# Fitting a nanobody to acyl carrier protein

The surface this nanobody covers on a bacterial acyl carrier protein is mostly helical, with exposed leucines bordered by acidic and polar side chains.

Target: MRMSIEADLGRFICSEVVPEGGVTRGEALISSGKVDSLGLLQILGYIEQNYGVTLLASGNPKDFESIHTLSAAILRARTRSV

Starting nanobody: QVQLVESGGGLVQAGGSLRLSCAASGLTISNYVMGWFRQAPGKEREFVAAISRTGLTLYADSVKGRFTISRDNSKNTQYLQMNSLKPEDTAVYYCAARGRRPGGSGGVAYYWGQGTQVTVSS

A model of the two together, with the target as the first chain:
């Protein structure tokens, strides 16, 4: 009974990063203006703390477009690390 | 009452270095994402660098490799070390903090300093 990565990120982002209005799984985070650079760093810090991956090291900005792409990037990084 | 105070700006020749400081009061910086923004005359304010609560850093492409953000939680102060300065770096530099309001009332807010001028002459 594990919360999916997408569900967990959605919960965190809606409560701690974008508390007004919420965000859907496919919705653009940065280009919509809902998440700026400091908001992005809140998200990436949470990911590092809770999933043990540092997505900035990959250098692919497309990974940050949505909750969905962030989740896929986490999965890829975890399968590479063991 | 939250206050962010920048210092360390000034006039410097191209290729030179400066270290900016931002001393915080009314919030504990270890609980916040801290950052630096800058604004040149006639331009919009732009992101420069940020550091997460856990020390993860993010830089604008234009400053990567030249600027370093850091924090000293014991002094409640963040820093921006600026090396290899260029005339294009001339701007007012603003300290920023993002996180929950002090006092437990819930919402997420931005806090801003008043800015410090950096002028890079060629």
């Amino acid at each position: 009974m594990r919360m999916s990565i997408e569900a967990d990120l959605g919960r965190f982002i809606c409560s701690e990063v974008v508390p007004e209005g919420g965000v859907t799984r496919g919705e653009a985070l940065i280009s919509s203006g809902k998440v700026d650079s400091l908001g992005l760093l809140q998200i990436l810090g949470y990911i590092e703390q809770n999933y043990g991956v540092t997505l900035l090291a990959s250098g692919n900005p497309k990974d940050f477009e949505s909750i969905h792409t962030l989740s896929a990037a986490i999965l890829r990084a975890r399968t590479r690390s063991v | 009452q939250v206050q962010l105070v920048e210092s360390g700006g000034g006039l410097v020749q191209a290729g030179g270095s400066l270290r900016l400081s931002c001393a915080a009061s009314g919030l504990t910086i270890s609980n916040y994402v801290m950052g630096w923004f800058r604004q040149a005359p006639g331009k919009e304010r732009e992101f420069v660098a940020a550091i997460s609560r856990t020390g993860l850093t993010l830089y604008a492409d234009s400053v990567k490799g030249r600027f370093t953000i850091s924090r000293d939680n014991s002094k409640n102060t963040q820093y921006l070390q600026m090396n290899s300065l260029k005339p294009e770096d001339t701007a007012v530099y603003y300290c920023a903090a993002r996180g929950r309001r002090p006092g437990g009332s819930g919402g997420v807010a931005y806090y801003w300093g008043q800015g410090t001028q950096v002028t890079v002459s060629s």

All structures and binding effects here are computed, not measured. Numbering runs sequentially along each chain, rather than following an antibody scheme. Each trial edits the working design, the best nanobody so far.

## The CDR3 loop

Problem: What does Pro102Val/Gly107Arg do in CDR3?

Solution: Predicted binding stays about the same. Neither position holds a steady target contact before or after. The nanobody's Arg98 gains a salt bridge to target Asp36, but the edits are not kept.

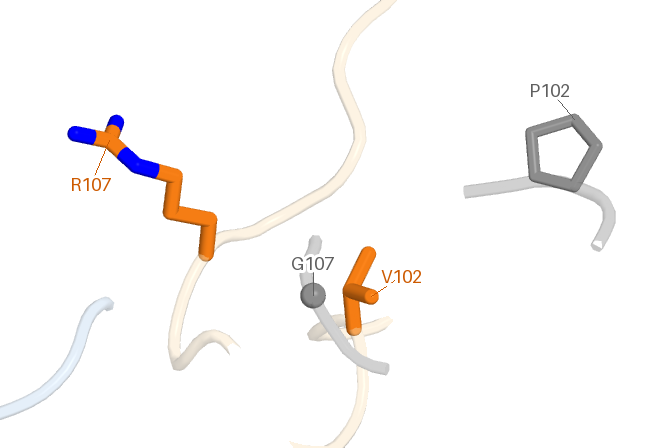
Gly107Arg/Pro102Val, with old side chains gray and new ones orange; target residues, blue in close-ups, are too distant to appear. The close-ups each come from a single predicted structure, whose polar contacts are dashed; only those that persist from model to model count as bonds in the text.

## Around the target's Leu38 and Leu41

Problem: How does Val33Phe fare in CDR1?

Solution: It is predicted to diminish binding sharply. Val33 rests against target Leu38, Leu41 and Gln42, whereas the variant has no reliable placement. The larger ring may lack room in these surroundings.

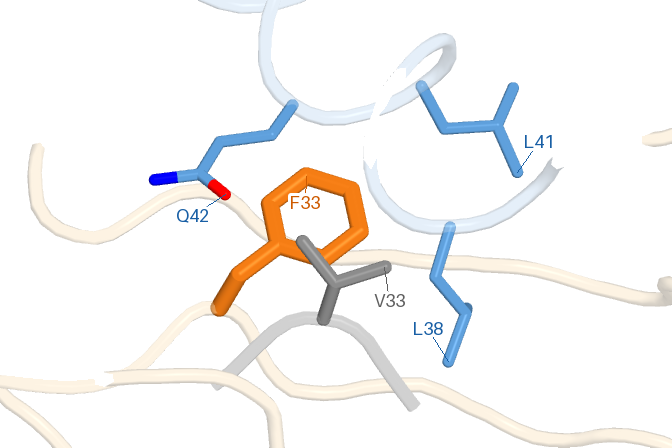
Val33Phe with target Leu38, Leu41 and Gln42.

Problem: What about Ala50Val/Leu58Phe in CDR2?

Solution: The predicted effect is strongly negative. Ala50 touches target Leu38, and Leu58 meets target Ser37, Leu41 and Leu56. With both enlarged, no convincing complex emerges. Either could cause crowding.

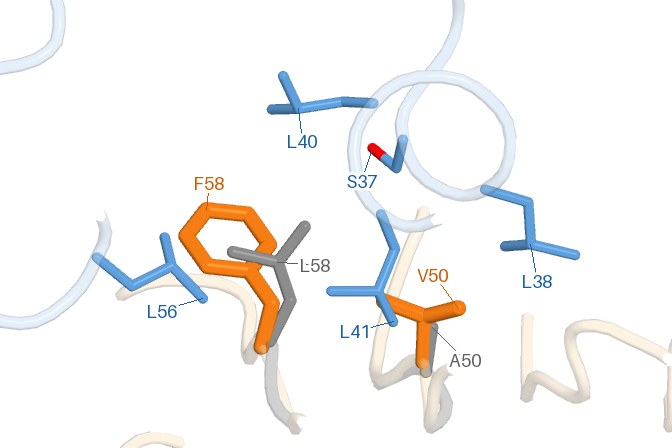
Leu58Phe/Ala50Val, overlaid on the earlier pose, with target Ser37, Leu38, Leu41 and Leu56.

Problem: What follows from Val33Thr/Ser52Asn, in CDR1 and CDR2?

Solution: The pair comes out level in the prediction and is set aside. Thr33 keeps target Leu38 and Leu41 but loses Gln42. Asn52 touches target Leu41, as serine does, and adds a hydrogen bond to its backbone. Gain and loss may cancel.

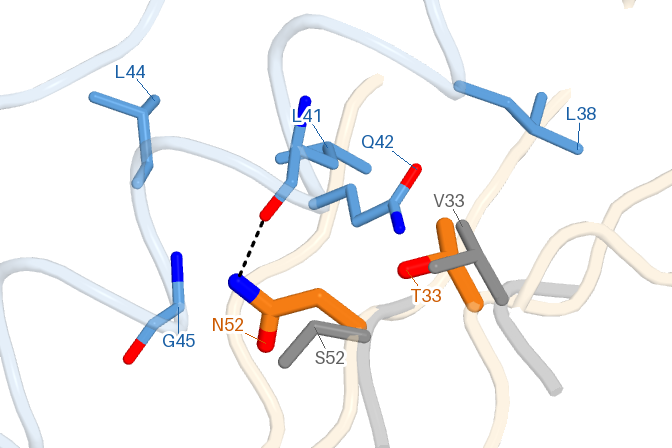
Val33Thr/Ser52Asn with target Leu38, Leu41 and Gln42.

Problem: How does Gly35Arg/Tyr110Asp, in CDR1 and CDR3, compare?

Solution: It falls far behind in the prediction. Gly35 grazes target Leu38, while Tyr110 lies against that leucine and hydrogen-bonds to target Asp36. The variant's position is uncertain. Arginine may not fit, and aspartate may repel Asp36.

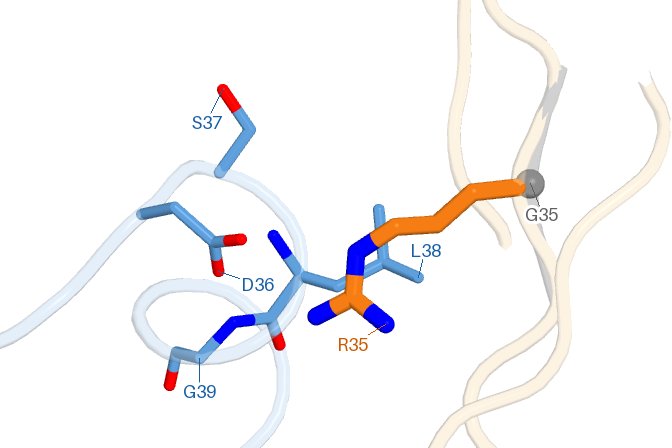
Gly35Arg, overlaid on the earlier pose, with target Asp36, Ser37 and Leu38.

Problem: What happens with Val33Phe/Tyr110Ser?

Solution: This pair is predicted to boost binding and becomes the working design. Phe33 covers target Leu38, Leu41 and Gln42, as valine does. Ser110 preserves the hydrogen bond to target Asp36 but leaves Leu38.

The pose shifts. Framework Phe47 trades target Ser37 and Leu38 for Leu41 and Leu56, framework Phe37 gains Leu41, and the nanobody's Ala50 leaves Leu38. Since Val33Phe alone fares so poorly, shrinking residue 110 probably allows a pose that accommodates the ring.

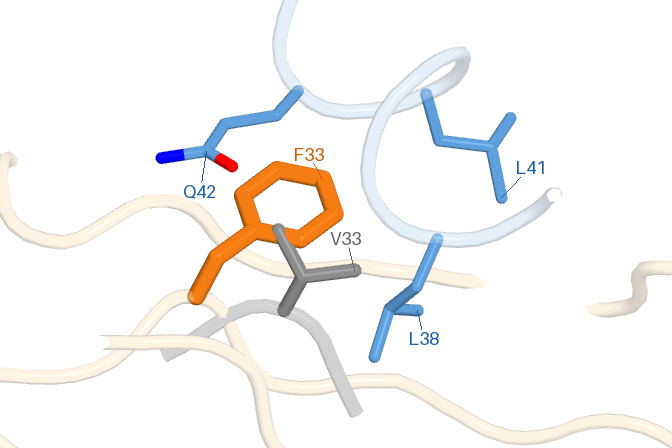
Val33Phe with target Leu38, Leu41 and Gln42.

Problem: Where does Phe33Arg/Tyr59Ile, in CDR1 and CDR2, lead?

Solution: Predicted binding drops steeply, and no dependable pose remains. Tyr59 only brushes target Leu56, so the likelier cause is a charge replacing Phe33 against target Leu38 and Leu41, though neither edit is tested alone.

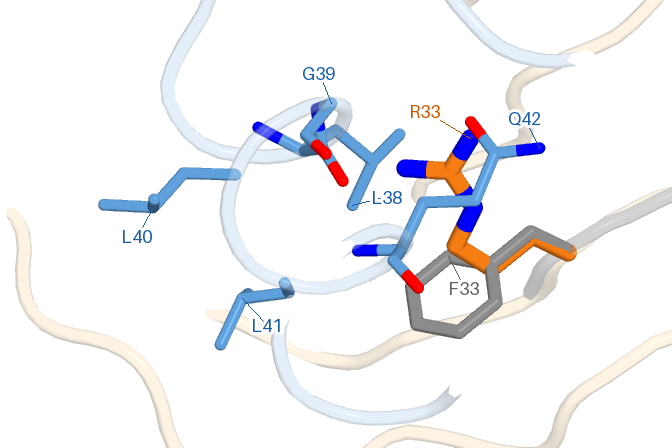
Phe33Arg, overlaid on the earlier pose, with target Leu38, Leu41 and Gln42.

Problem: And Phe33Ile/Ser110Tyr?

Solution: The predicted effect is negative. Ile33 keeps the ring's target partners, and Tyr110 retains the bond to target Asp36 while regaining Leu38. However, the nanobody's Phe37, Phe47 and Ala50 revert to their starting contacts, suggesting that positions 33 and 110 together set the pose.

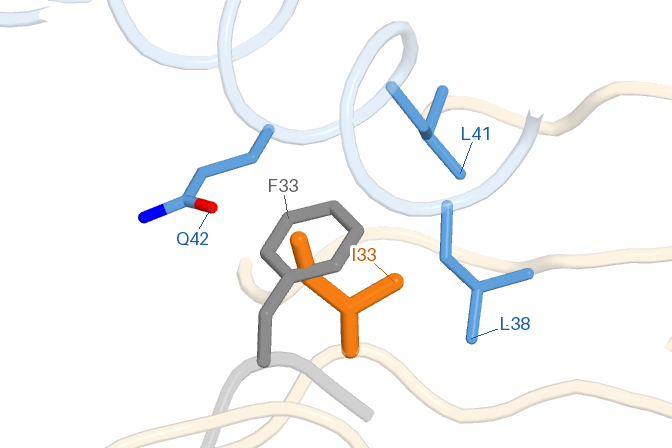
Phe33Ile with target Leu38, Leu41 and Gln42.

## Where CDR3 meets the target

Problem: What does Arg98Leu do?

Solution: It is predicted to diminish binding severely, leaving no credible pose. Arg98 forms a salt bridge with target Asp36, hydrogen-bonds to Gln42 and the Val17 backbone, and lies along Leu38 and Gly39. Leucine's side chain can supply none of those polar links.

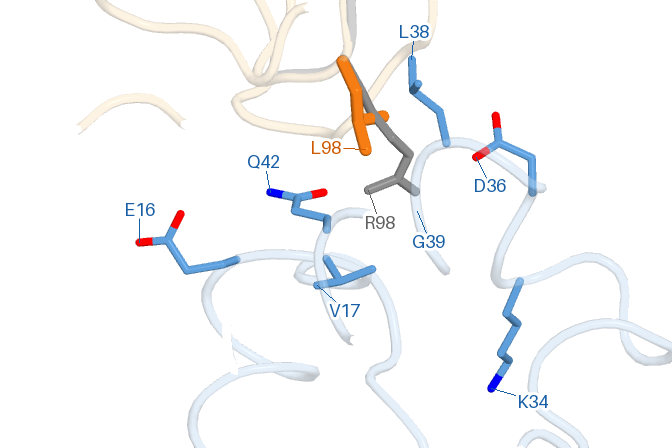
Arg98Leu, overlaid on the earlier pose, with target Val17, Asp36, Leu38 and Gln42.

Problem: How about Val108Leu?

Solution: It comes out behind in the prediction. Val108 touches target Pro19, and leucine adds Val18, but CDR2's Thr54 loses its hydrogen bond to target Gln49. The longer side chain may nudge the nanobody out of place.

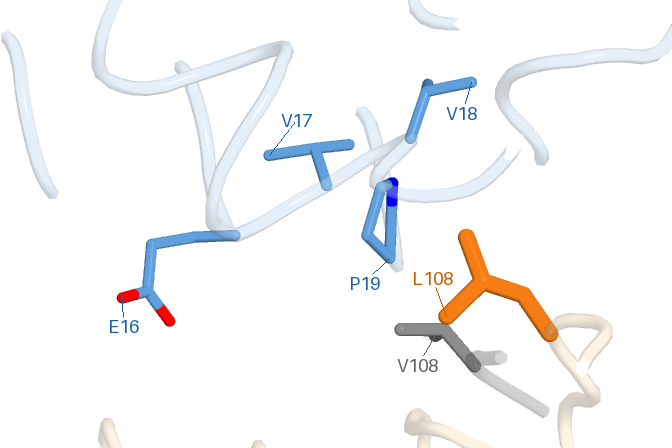
Val108Leu with target Val18 and Pro19.

## CDR1, CDR2 and the helix carrying Gly45

Problem: What comes of Phe33Pro/Leu58Phe?

Solution: The predicted effect is heavily negative, with no trustworthy complex. Proline removes the ring from target Leu38, Leu41 and Gln42 and may distort CDR1. Leu58 now sits against target Gly45, where phenylalanine may be too bulky.

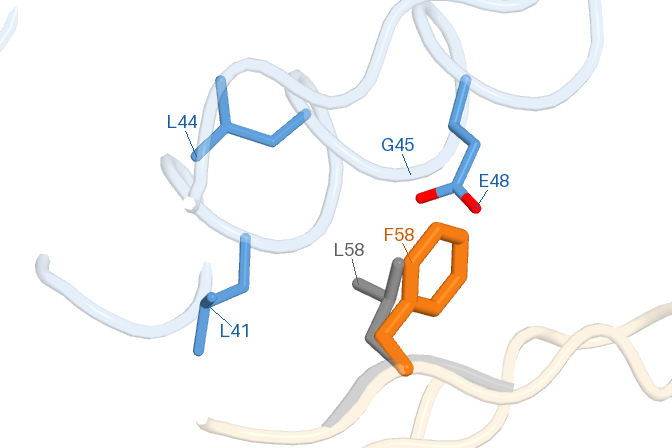
Leu58Phe, overlaid on the earlier pose, with target Leu41, Leu44 and Gly45.

Problem: How does Ser52Asn/Leu58Met perform?

Solution: It comes out ahead in the prediction and is carried forward. Ser52 has no steady partner in this pose, whereas Asn52 hydrogen-bonds to target Gln49. Flexible Met58 keeps target Gly45 and adds Leu44, although the nanobody's Leu56 leaves Gly45. Longer reach could help at either position.

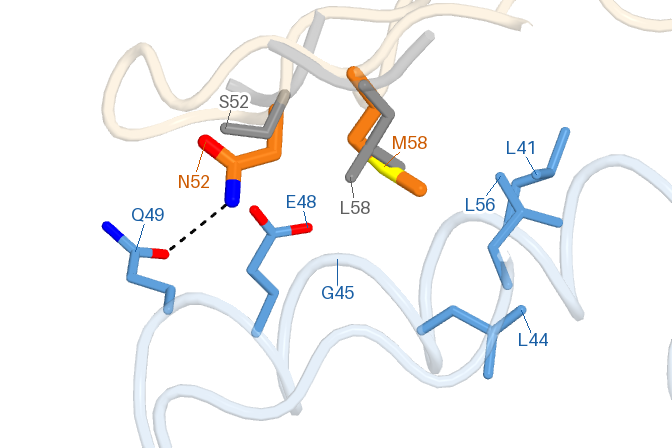
Leu58Met/Ser52Asn with target Leu44, Gly45 and Gln49.

## CDR3 beside Glu20 and Asp36

Problem: What is the effect of Gly107Gln/Ser110Ala?

Solution: The prediction hardly moves, so the working design stays. Gln107, like glycine, just skims target Glu20. Ala110 gives up the hydrogen bond to target Asp36 and only grazes Asp36 and Leu38, while the nanobody's Arg98 adds packing against target Val17. Smallness at 110 may matter more than the bond.

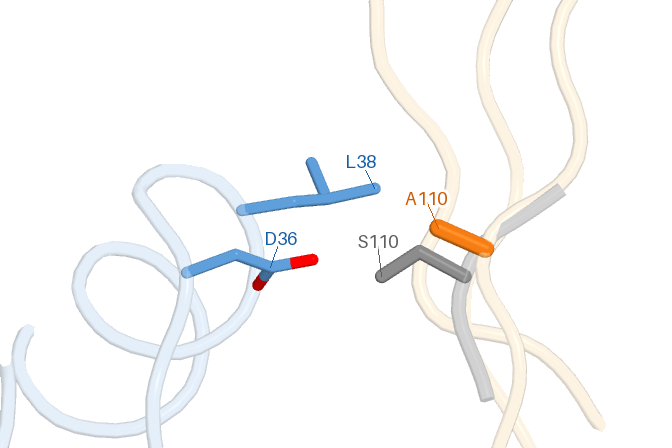
Ser110Ala with target Asp36 and Leu38.

Problem: What about Arg98His/Gly107His?

Solution: The pair is predicted to diminish binding. His98 still touches target Leu38 and Gly39 but loses arginine's links to Asp36 and the Val17 backbone. His107 now hydrogen-bonds to target Glu20, and the nanobody's Trp112 reaches Leu38. These gains apparently cannot replace arginine's reach and charge.

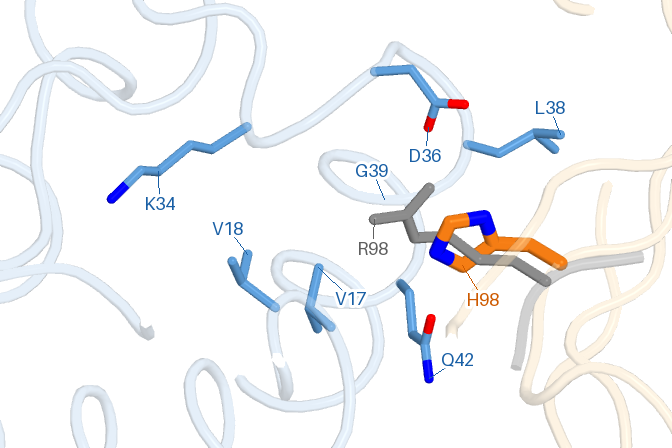
Arg98His with target Val17, Asp36, Leu38 and Gly39.

## CDR2 beside Gln49

Problem: What does the nanobody edit Leu56Phe bring?

Solution: The predicted effect is positive, and Phe56 joins the working design. Leucine touches target Gln49, while the ring spans both Glu48 and Gln49, plausibly lying across their carbon stems. The variant prevails even though CDR3's Arg100 loses a hydrogen bond to the target's Ser15 backbone.

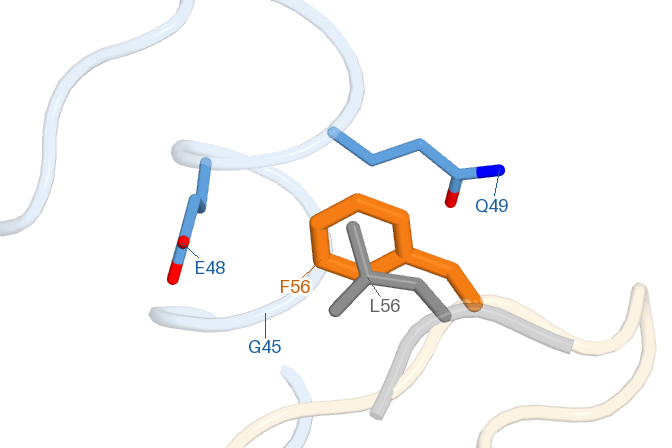
Leu56Phe with target Glu48 and Gln49.

## The leucine patch and its rim

Problem: How does Phe33Thr/Ser105Gly, in CDR1 and CDR3, fare?

Solution: It trails in the prediction. Thr33 retains target Gln42 but loses Leu38 and Leu41, and Gly105 gives up a faint touch on target Glu20. The nanobody's Met58 leaves target Leu44, while its Arg98 adds packing on Gln42. Lost hydrophobic cover is the likeliest explanation.

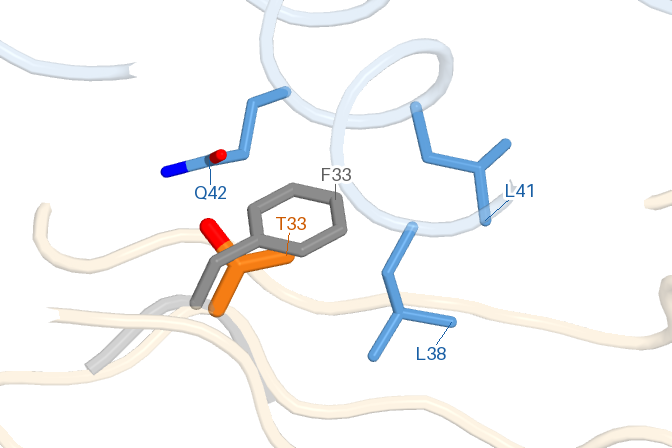
Phe33Thr with target Leu38, Leu41 and Gln42.

Problem: What happens with Asn52Val/Ser110Leu?

Solution: Predicted binding falls. Val52 cannot make asparagine's hydrogen bond to target Gln49, and Leu110 swaps serine's bond to target Asp36 for packing on Asp36 and Leu38. The nanobody's Trp112 gains target Leu38 while its Phe33 and Ala96 lose it, again hinting at competition for space.

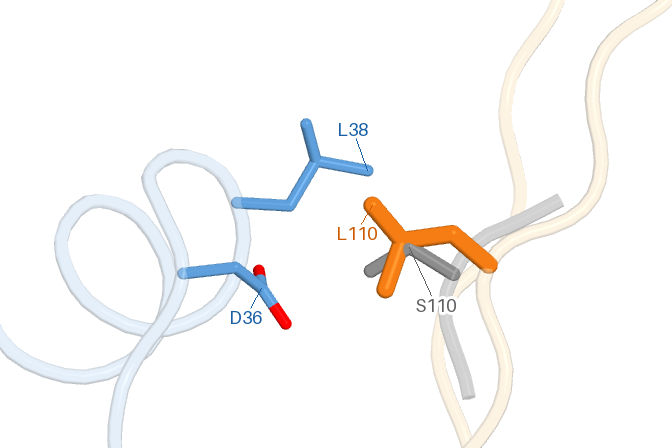
Ser110Leu with target Asp36 and Leu38.

## What this target wants

The best design overall carries Val33Phe/Ser52Asn/Leu56Phe/Leu58Met/Tyr110Ser. It comes out far ahead of the start in the prediction, with a confidently modelled interface.

Final nanobody: QVQLVESGGGLVQAGGSLRLSCAASGLTISNYFMGWFRQAPGKEREFVAAINRTGFTMYADSVKGRFTISRDNSKNTQYLQMNSLKPEDTAVYYCAARGRRPGGSGGVASYWGQGTQVTVSS

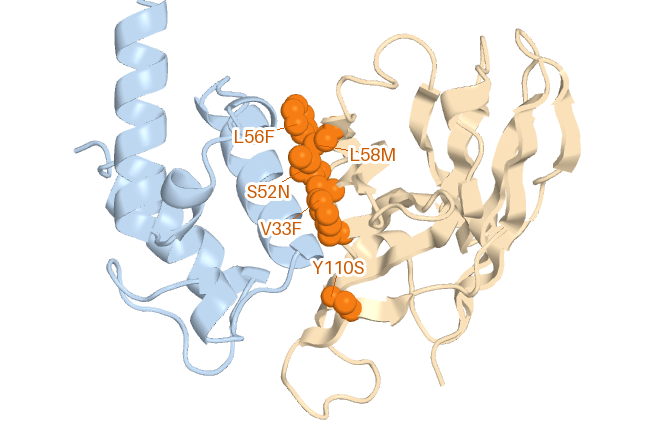
The final complex, with the target pale blue, the nanobody pale orange and side chains that differ from the start as orange spheres.

The predictions favor hydrophobic cover over target Leu38 and Leu41, supplied by the nanobody's Phe33 with framework Phe37 and Phe47. That ring at 33 appears to need a small residue at 110, such as serine or alanine. Position 98 calls for arginine, which reaches target Asp36, Gln42 and the Val17 backbone.

In CDR2, the favored combination is a hydrogen-bonding asparagine at 52 for target Gln49, an aromatic ring at 56 over Glu48 and Gln49, and flexible methionine at 58 against Leu44 and Gly45.

The predictions argue against replacing Arg98, lengthening Val108 or pairing Phe33 with a bulky residue 110. Arginine or proline at 33, phenylalanine at 58, arginine at 35 and aspartate at 110 also look risky, though each is tested only alongside another edit.